Side-chain changes in a nanobody designed against a polyhydroxyalkanoic acid system protein

The starting design was a 126-residue nanobody set against a largely helical surface of a polyhydroxyalkanoic acid system protein from Caulobacteraceae. All structures and binding outcomes described here were computed rather than measured.

Target sequence: MSKPITITIPHKLGAAEARRRIESGFAQLASQIPGGSADQVQQTWNGDTLTFSAVAMGQTISGTLDVLGDLVKLDIVLPGMLGMIAGKIRDQLQKRGQLLLENK

Starting design: EVQLVESGGGVVQPGGSLRLSCAASGFTFDDYFDYWYRQAAGIERELIASISDDGDTEYVDSVKGRFTISRDNSENTMYLQMNSLRAEDTGLYYCARLEIDVNPNTPIFNFLKVYWGQGTLVTVSS

This is the structural model for those sequences.
């Protein structure tokens, strides 16, 4: 009973700068996983696509993040009963992603 | 100090009932979700029931129709009513709370916080 989340964040940074900001933010996530450790976070970049997984609350969360020149697309799969928080996670990631990719 | 404390475990015959409690203290009362987990000897901890900030509930198939999760926000306490207990329900039962930090000044992707209780033992005697 997995719940997929798809988040699309437009930006005007270009792929290189958007990726740099995402890598910095994701490194912060890996160091502070609730109920887990940095050793339980896996991430692999292939070109401008990140594939990731993490263990939180004894459940594996996985997904991909595609960095494009004008857009970042994030696809996350939440396991079973963590799917009930999918809407809240989507809202927070959309808001925080928009702030992260804001051209300041 | 943040704390979750379970109680209400004990020994019961097959077909019996128990009500577990999980008292919460020290939380800041942002959005949160509450869960019950159980762990049988030699097995990984299993998520069995959840309740959202809006009161929506979900259950794994093995407990549907037998277990009911609920929450009393005025008492900062959540519950698990367990009916029609079976030998395979024996284990250590934990409550957990997932908080969502809406403060934009925290690290950009670190907005989920999870807390665990110490567990309460349920034994269903054959």
């Amino acid at each position: 009973m997995s719940k997929p989340i798809t988040i699309t964040i437009p930006h005007k940074l270009g792929a290189a700068e958007a990726r740099r900001r995402i890598e910095s933010g994701f490194a912060q996530l890996a160091s502070q996983i609730p109920g887990g450790s940095a050793d339980q976070v896996q991430q692999t970049w292939n070109g401008d696509t990140l594939t990731f997984s993490a263990v939180a609350m004894g459940q594996t969360i996985s997904g991909t993040l595609d960095v494009l020149g004008d857009l970042v697309k994030l696809d996350i799969v939440l396991p079973g009963m963590l799917g009930m928080i999918a809407g809240k996670i989507r809202d927070q990631l959309q808001k925080r992603g928009q702030l992260l990719l804001e051209n300041k | 100090e943040v704390q979750l404390v379970e109680s209400g475990g004990g020994v019961v015959q097959p077909g019996g009932s128990l009500r577990l409690s999980c008292a919460a203290s020290g939380f800041t009362f942002d959005d949160y979700f509450d869960y019950w987990y159980r762990q049988a000897a030699g097995i990984e901890r299993e998520l069995i029931a959840s309740i959202s900030d809006d009161g929506d509930t979900e259950y794994v198939d093995s407990v549907k129709g037998r277990f009911t999760i609920s929450r009393d926000n005025s008492e900062n306490t959540m519950y698990l009513q367990m009916n029609s207990l079976r030998a395979e329900d024996t284990g250590l039962y934990y409550c957990a709370r997932l908080e969502i930090d809406v403060n934009p000044n925290t690290p950009i992707f670190n907005f989920l916080k999870v807390y665990w209780g110490q567990g309460t033992l349920v034994t269903v005697s054959s």

Residues were numbered sequentially along each chain, without an antibody scheme. The binder's CDR3 loop laid F109 and F111 against target L93 and its neighbors and made hydrogen bonds to target R96. Binder Y35, Y37 and L98 gathered around target M57, while binder F33 rested on target M84, I85 and K88. That lysine also formed salt bridges with binder D31 and D53. Each variant was built on the current lead, the best design up to that point.

(1) The D56L+I108E variant was predicted to associate more readily than the starting design and became the current lead. Binder position 56 only grazed target M84, before and after. At binder position 108, nonpolar contact with target R96 and L100 gave way to a backbone hydrogen bond to R96, while binder T106 and P107 lost their bonds to that arginine. A polar residue may have suited this site, but neither change was tested alone.

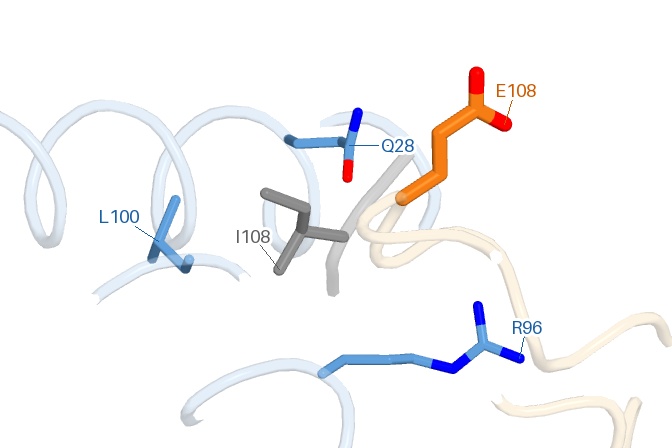
I108E beside target Q28, R96 and L100, with the old side chain gray, the new one orange and target residues blue. Each close-up shows one of several predicted models, with close polar atoms joined by dashes; the text goes by what most predictions agree on, which may be fewer bonds.

(2) The predicted effect of P104T on binding, judged against the current lead, was an improvement, and the change was kept. The proline had only brushed target K95 and L99, whereas the threonine hydrogen-bonded through its backbone to target R96. Removing the proline ring plausibly freed CDR3 to make this bond.

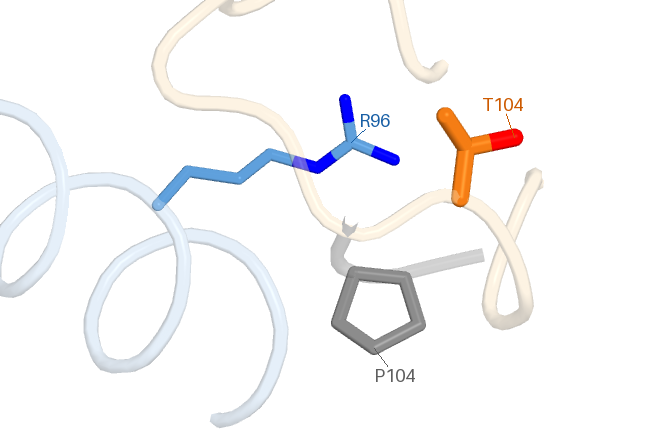
P104T beside target R96, with the old binder superimposed on the new pose.

(3) Modeled next was T57V+T106F, which appeared to impair binding and was discarded. Binder V57 had no stable contact, and F106 settled against target L99. The salt bridge from binder D101 to target R96 disappeared, a loss that may have outweighed the added nonpolar contact.

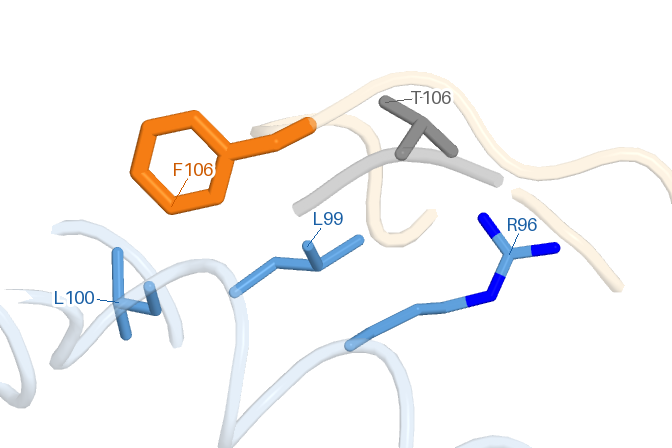
T106F beside target R96, L99 and L100.

(4) The P107F variant was predicted to associate less readily than the current lead. Both residues lay against target L99 and L100, so the contacts offered little explanation. Proline's rigidity may have helped shape the loop here, and it was retained.

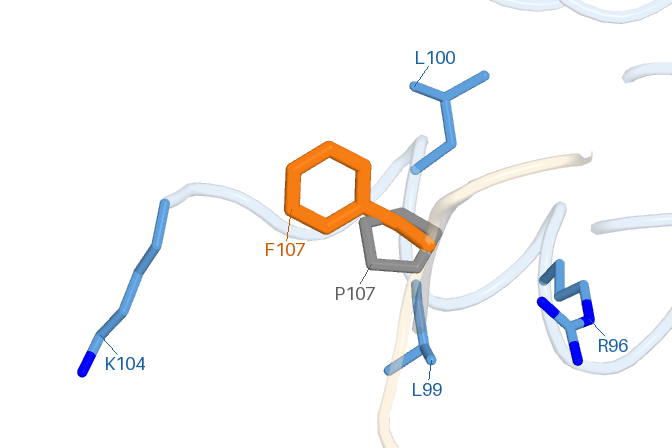
P107F beside target R96, L99, L100 and K104.

(5) The computed effect of V102D+T104P was a reduction in binding, and the pair was dropped. Aspartate loosened the contact that valine had made with target Q92, and the restored proline lacked the backbone bond to target R96. This agreed with variant 2, although the aspartate's share remained unknown.

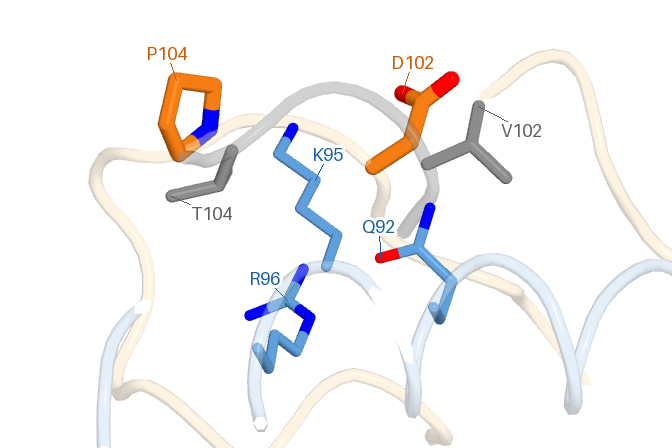
V102D+T104P beside target Q92, K95 and R96.

(6) When L112S was modeled, it appeared to impair binding severely and was rejected. The leucine had rested on target P34, but the variant could not be placed reliably on the target. A small polar serine probably removed hydrophobic support for the interface or for CDR3 itself.

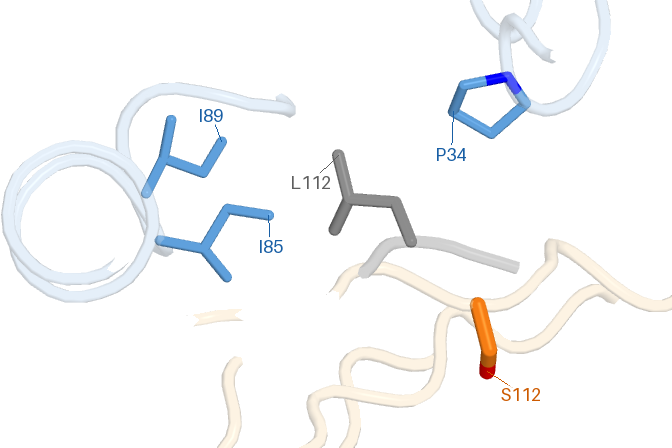
L112S superimposed on the earlier design's pose, beside target P34, I85 and I89.

(7) The E108Q variant was expected to associate about as readily as the current lead, which stayed in place. Glutamine preserved the backbone bond to target R96, suggesting that the negative charge at binder position 108 was dispensable.

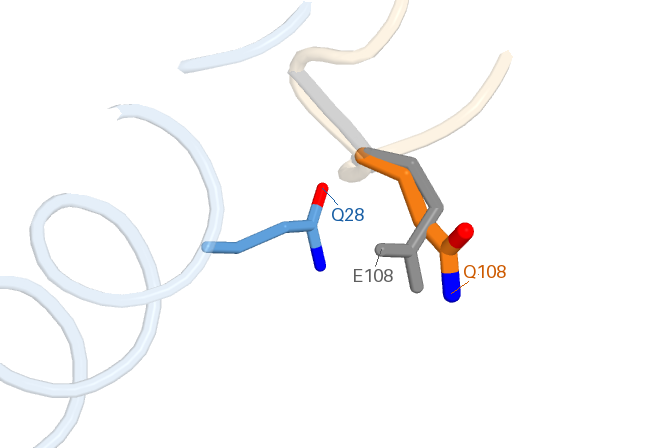
E108Q beside target Q28.

(8) The predicted effect of L98Y+T106E was a large reduction in binding, and neither change was kept. At the base of CDR3, tyrosine still touched target M57 but exchanged target I85 for P34, while binder position 106 remained peripheral. Target R96 lost its salt bridge with binder D101 and its bond to the T104 backbone. The bulkier ring may have displaced the loop, though the glutamate could also have contributed.

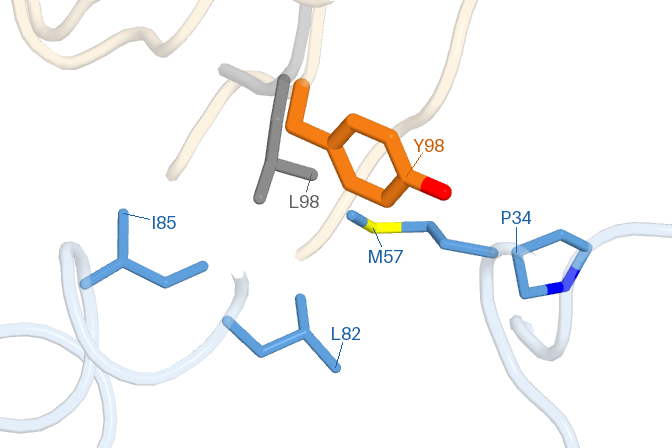
L98Y beside target P34, M57, L82 and I85.

(9) Modeled in this case was E58A, which appeared to leave binding essentially unaffected and was not adopted. Shortening this CDR2 side chain removed most of its contact with target M84, which binder S50 met instead. The glutamate therefore seemed inessential.

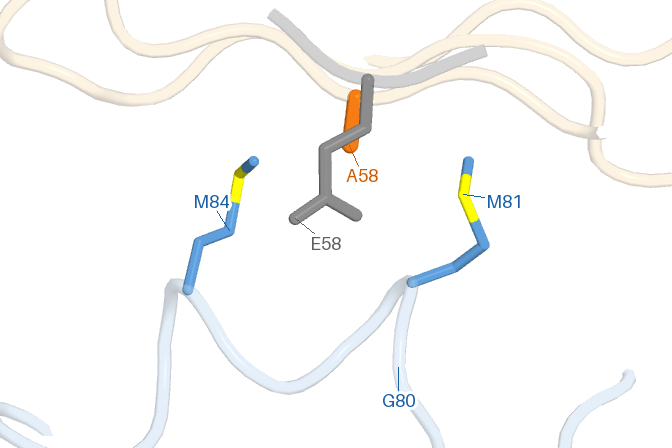
E58A beside target G80, M81 and M84.

(10) The V102Y+T104E variant was predicted to associate less readily than the current lead and was set aside. Tyrosine maintained contact with target Q92, and glutamate formed a salt bridge with target K95. However, target R96 lost the backbone bond from binder position 104 and the salt bridge from D101. The new ion pair, even with an added backbone bond from binder N103 to that arginine, apparently did not compensate.

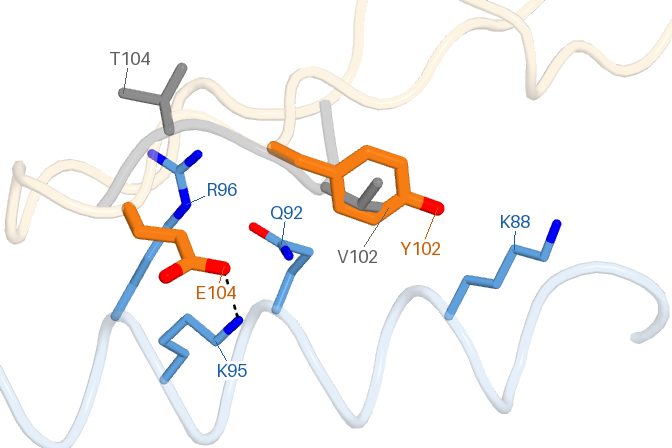
V102Y+T104E beside target K88, Q92, K95 and R96.

(11) The computed effect of Y35D+F111Y was a large reduction in binding, and the pair was rejected. Binder Y35 had covered target M57, and F111 had lain against target Q92, L93 and R96. No dependable arrangement emerged for the variant. Burying either a charge or a hydroxyl among nonpolar groups could have been costly, but the two effects were not separated.

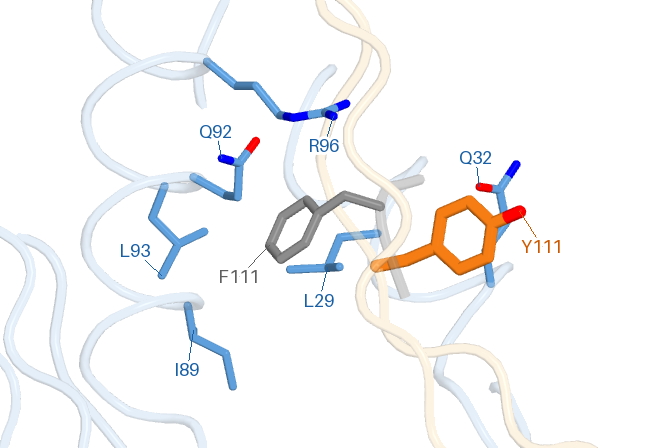
F111Y superimposed on the earlier design's pose, among target L29, Q32, I89, Q92, L93 and R96.

(12) In the model, F109W appeared to leave binding about the same, so phenylalanine stayed. Tryptophan retained target L93 and R96 and reached I22, G25, F26 and G97, but gave up L29 and L100. The site seemed to accept either aromatic ring without rewarding the larger one.

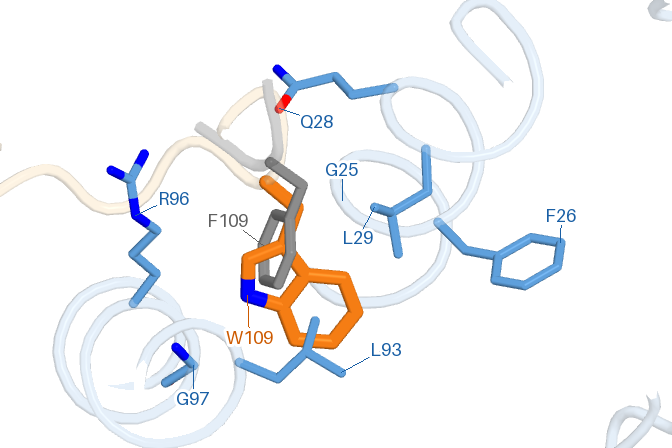
F109W among target G25, F26, Q28, L29, L93, R96 and G97.

(13) The T57Y+E108D variant was predicted to associate about as readily as the current lead and was not carried forward. Binder Y57 found no lasting partner. Aspartate kept the backbone bond to target R96 and added a salt bridge to it, again suggesting that charge at this position mattered little.

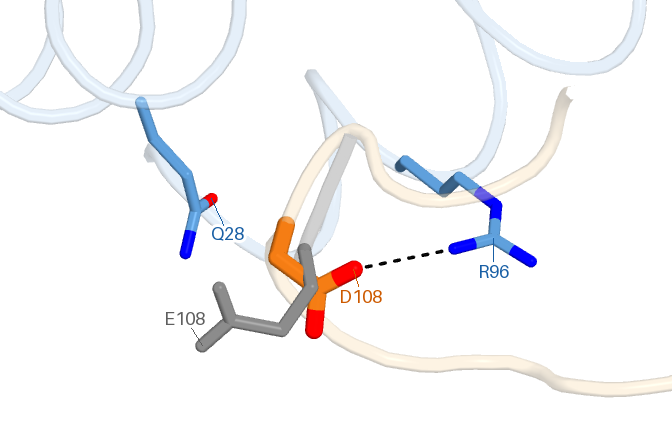
E108D beside target Q28 and R96.

(14) The expected effect of T106S+N110D, judged against the current lead, was a reduction in binding, and both changes were dropped. Serine, like threonine, only skirted target R96 and L99. Binder N110 had lightly touched target Q32 and R96, whereas D110 formed a salt bridge with the arginine. The binder T104 backbone bond to that residue was lost, perhaps because the new partner drew it away.

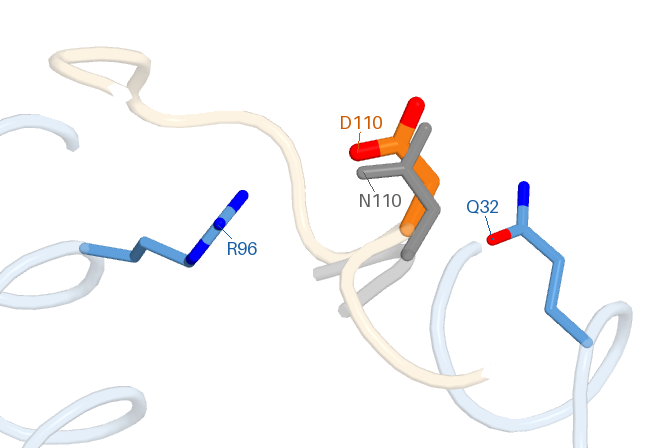
N110D beside target Q32 and R96.

(15) Modeled alone, L98R appeared to impair binding severely and was discarded. Leucine had sat against target M57 and I85, and the arginine variant had no trustworthy placement. Together with variant 8, this suggested a nonpolar site with little tolerance for extra bulk or charge.

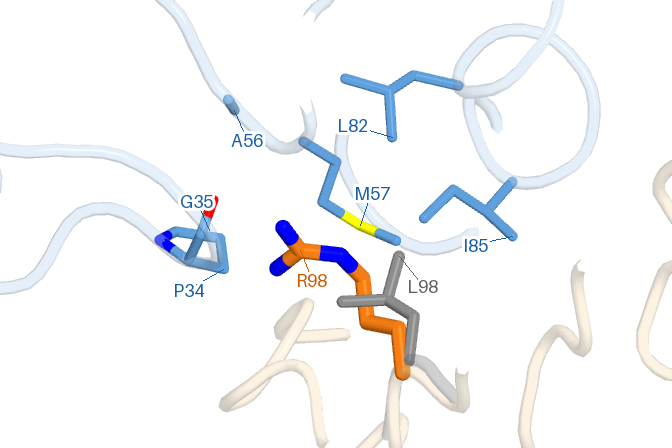
L98R superimposed on the earlier design's pose, near target P34, M57, L82 and I85.

(16) The Y35F variant was predicted to associate more readily than the current lead and replaced it. This CDR1 ring stayed on target M57 and now also met L82, while binder S50 gained a hydrogen bond to the backbone of target M81. Removing the hydroxyl probably suited the hydrophobic patch, a reading consistent with the poor prediction for the variant containing Y35D.

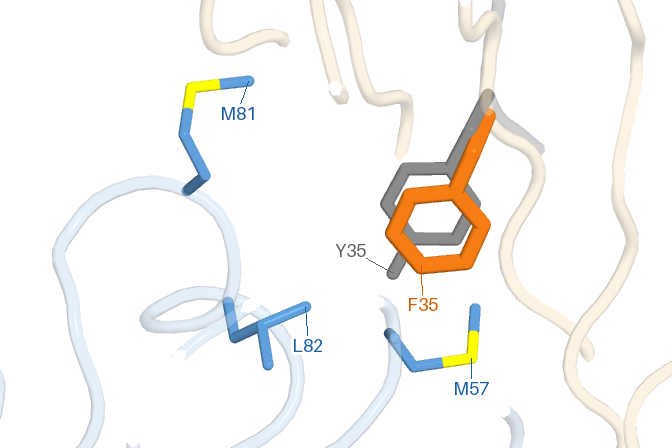
Y35F beside target M57, M81 and L82.

(17) The predicted effect of S52I+E108Q was a reduction in binding, so the current lead stood. Isoleucine lay on target M84 as serine had, and glutamine added a hydrogen bond to target Q28 while keeping its backbone bond to R96. However, binder F35 lost target L82, and binder S50 lost target M81 and M84. Since E108Q had been neutral on an earlier lead, crowding by isoleucine in CDR2 was the likelier cause.

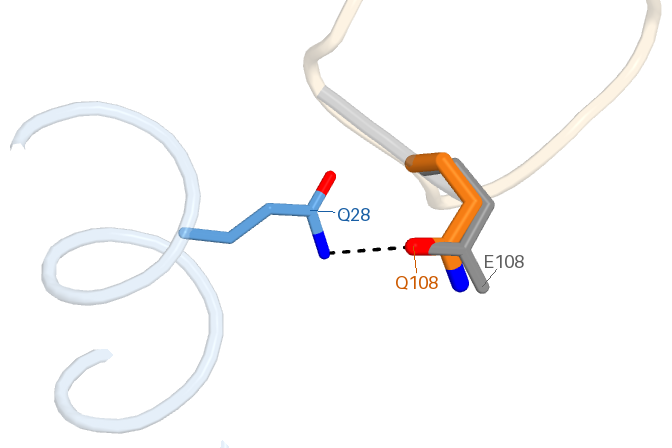
E108Q beside target Q28.

The best design overall carried Y35F+D56L+P104T+I108E. It was predicted to bind far better than the starting design, and its interface was modeled with confidence.

Final design: EVQLVESGGGVVQPGGSLRLSCAASGFTFDDYFDFWYRQAAGIERELIASISDDGLTEYVDSVKGRFTISRDNSENTMYLQMNSLRAEDTGLYYCARLEIDVNTNTPEFNFLKVYWGQGTLVTVSS

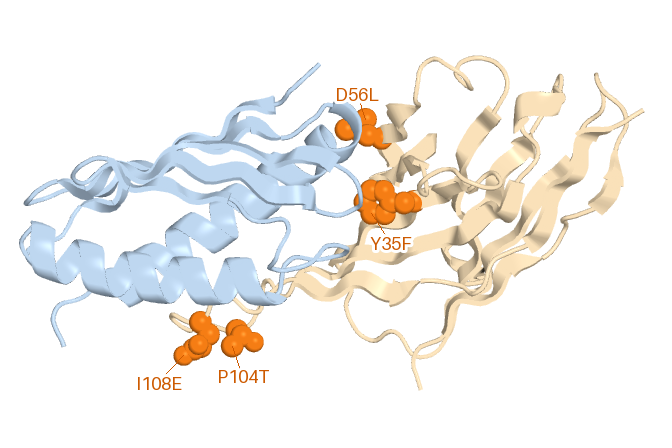
The whole final complex, with the target pale blue, the binder pale orange and the side chains that differ from the start as orange spheres.

Taken together, the predictions favored nonpolar binder side chains over the patch formed by target P34, M57, L82 and I85: phenylalanine at 35 and leucine at 98 and 112. Every large loss involved a more polar residue at one of these positions, sometimes alongside a second change. Near target L93, the favored designs had phenylalanine or tryptophan at binder position 109 and phenylalanine at 111. Binder F33, Y37 and the D31 and D53 salt bridges to target K88 were present in both the starting and final designs, but were never tested.

Around target R96, the predictions favored a CDR3 loop offering backbone hydrogen bonds and the D101 salt bridge, with threonine at 104, proline at 107 and a polar residue, not necessarily charged, at 108. Binder position 58 tolerated shortening, and the separate value of L56 remained unresolved. The predictions argued against added bulk at binder position 98 and probably 52, and against new salt bridges gained at the expense of the existing bonds to target R96.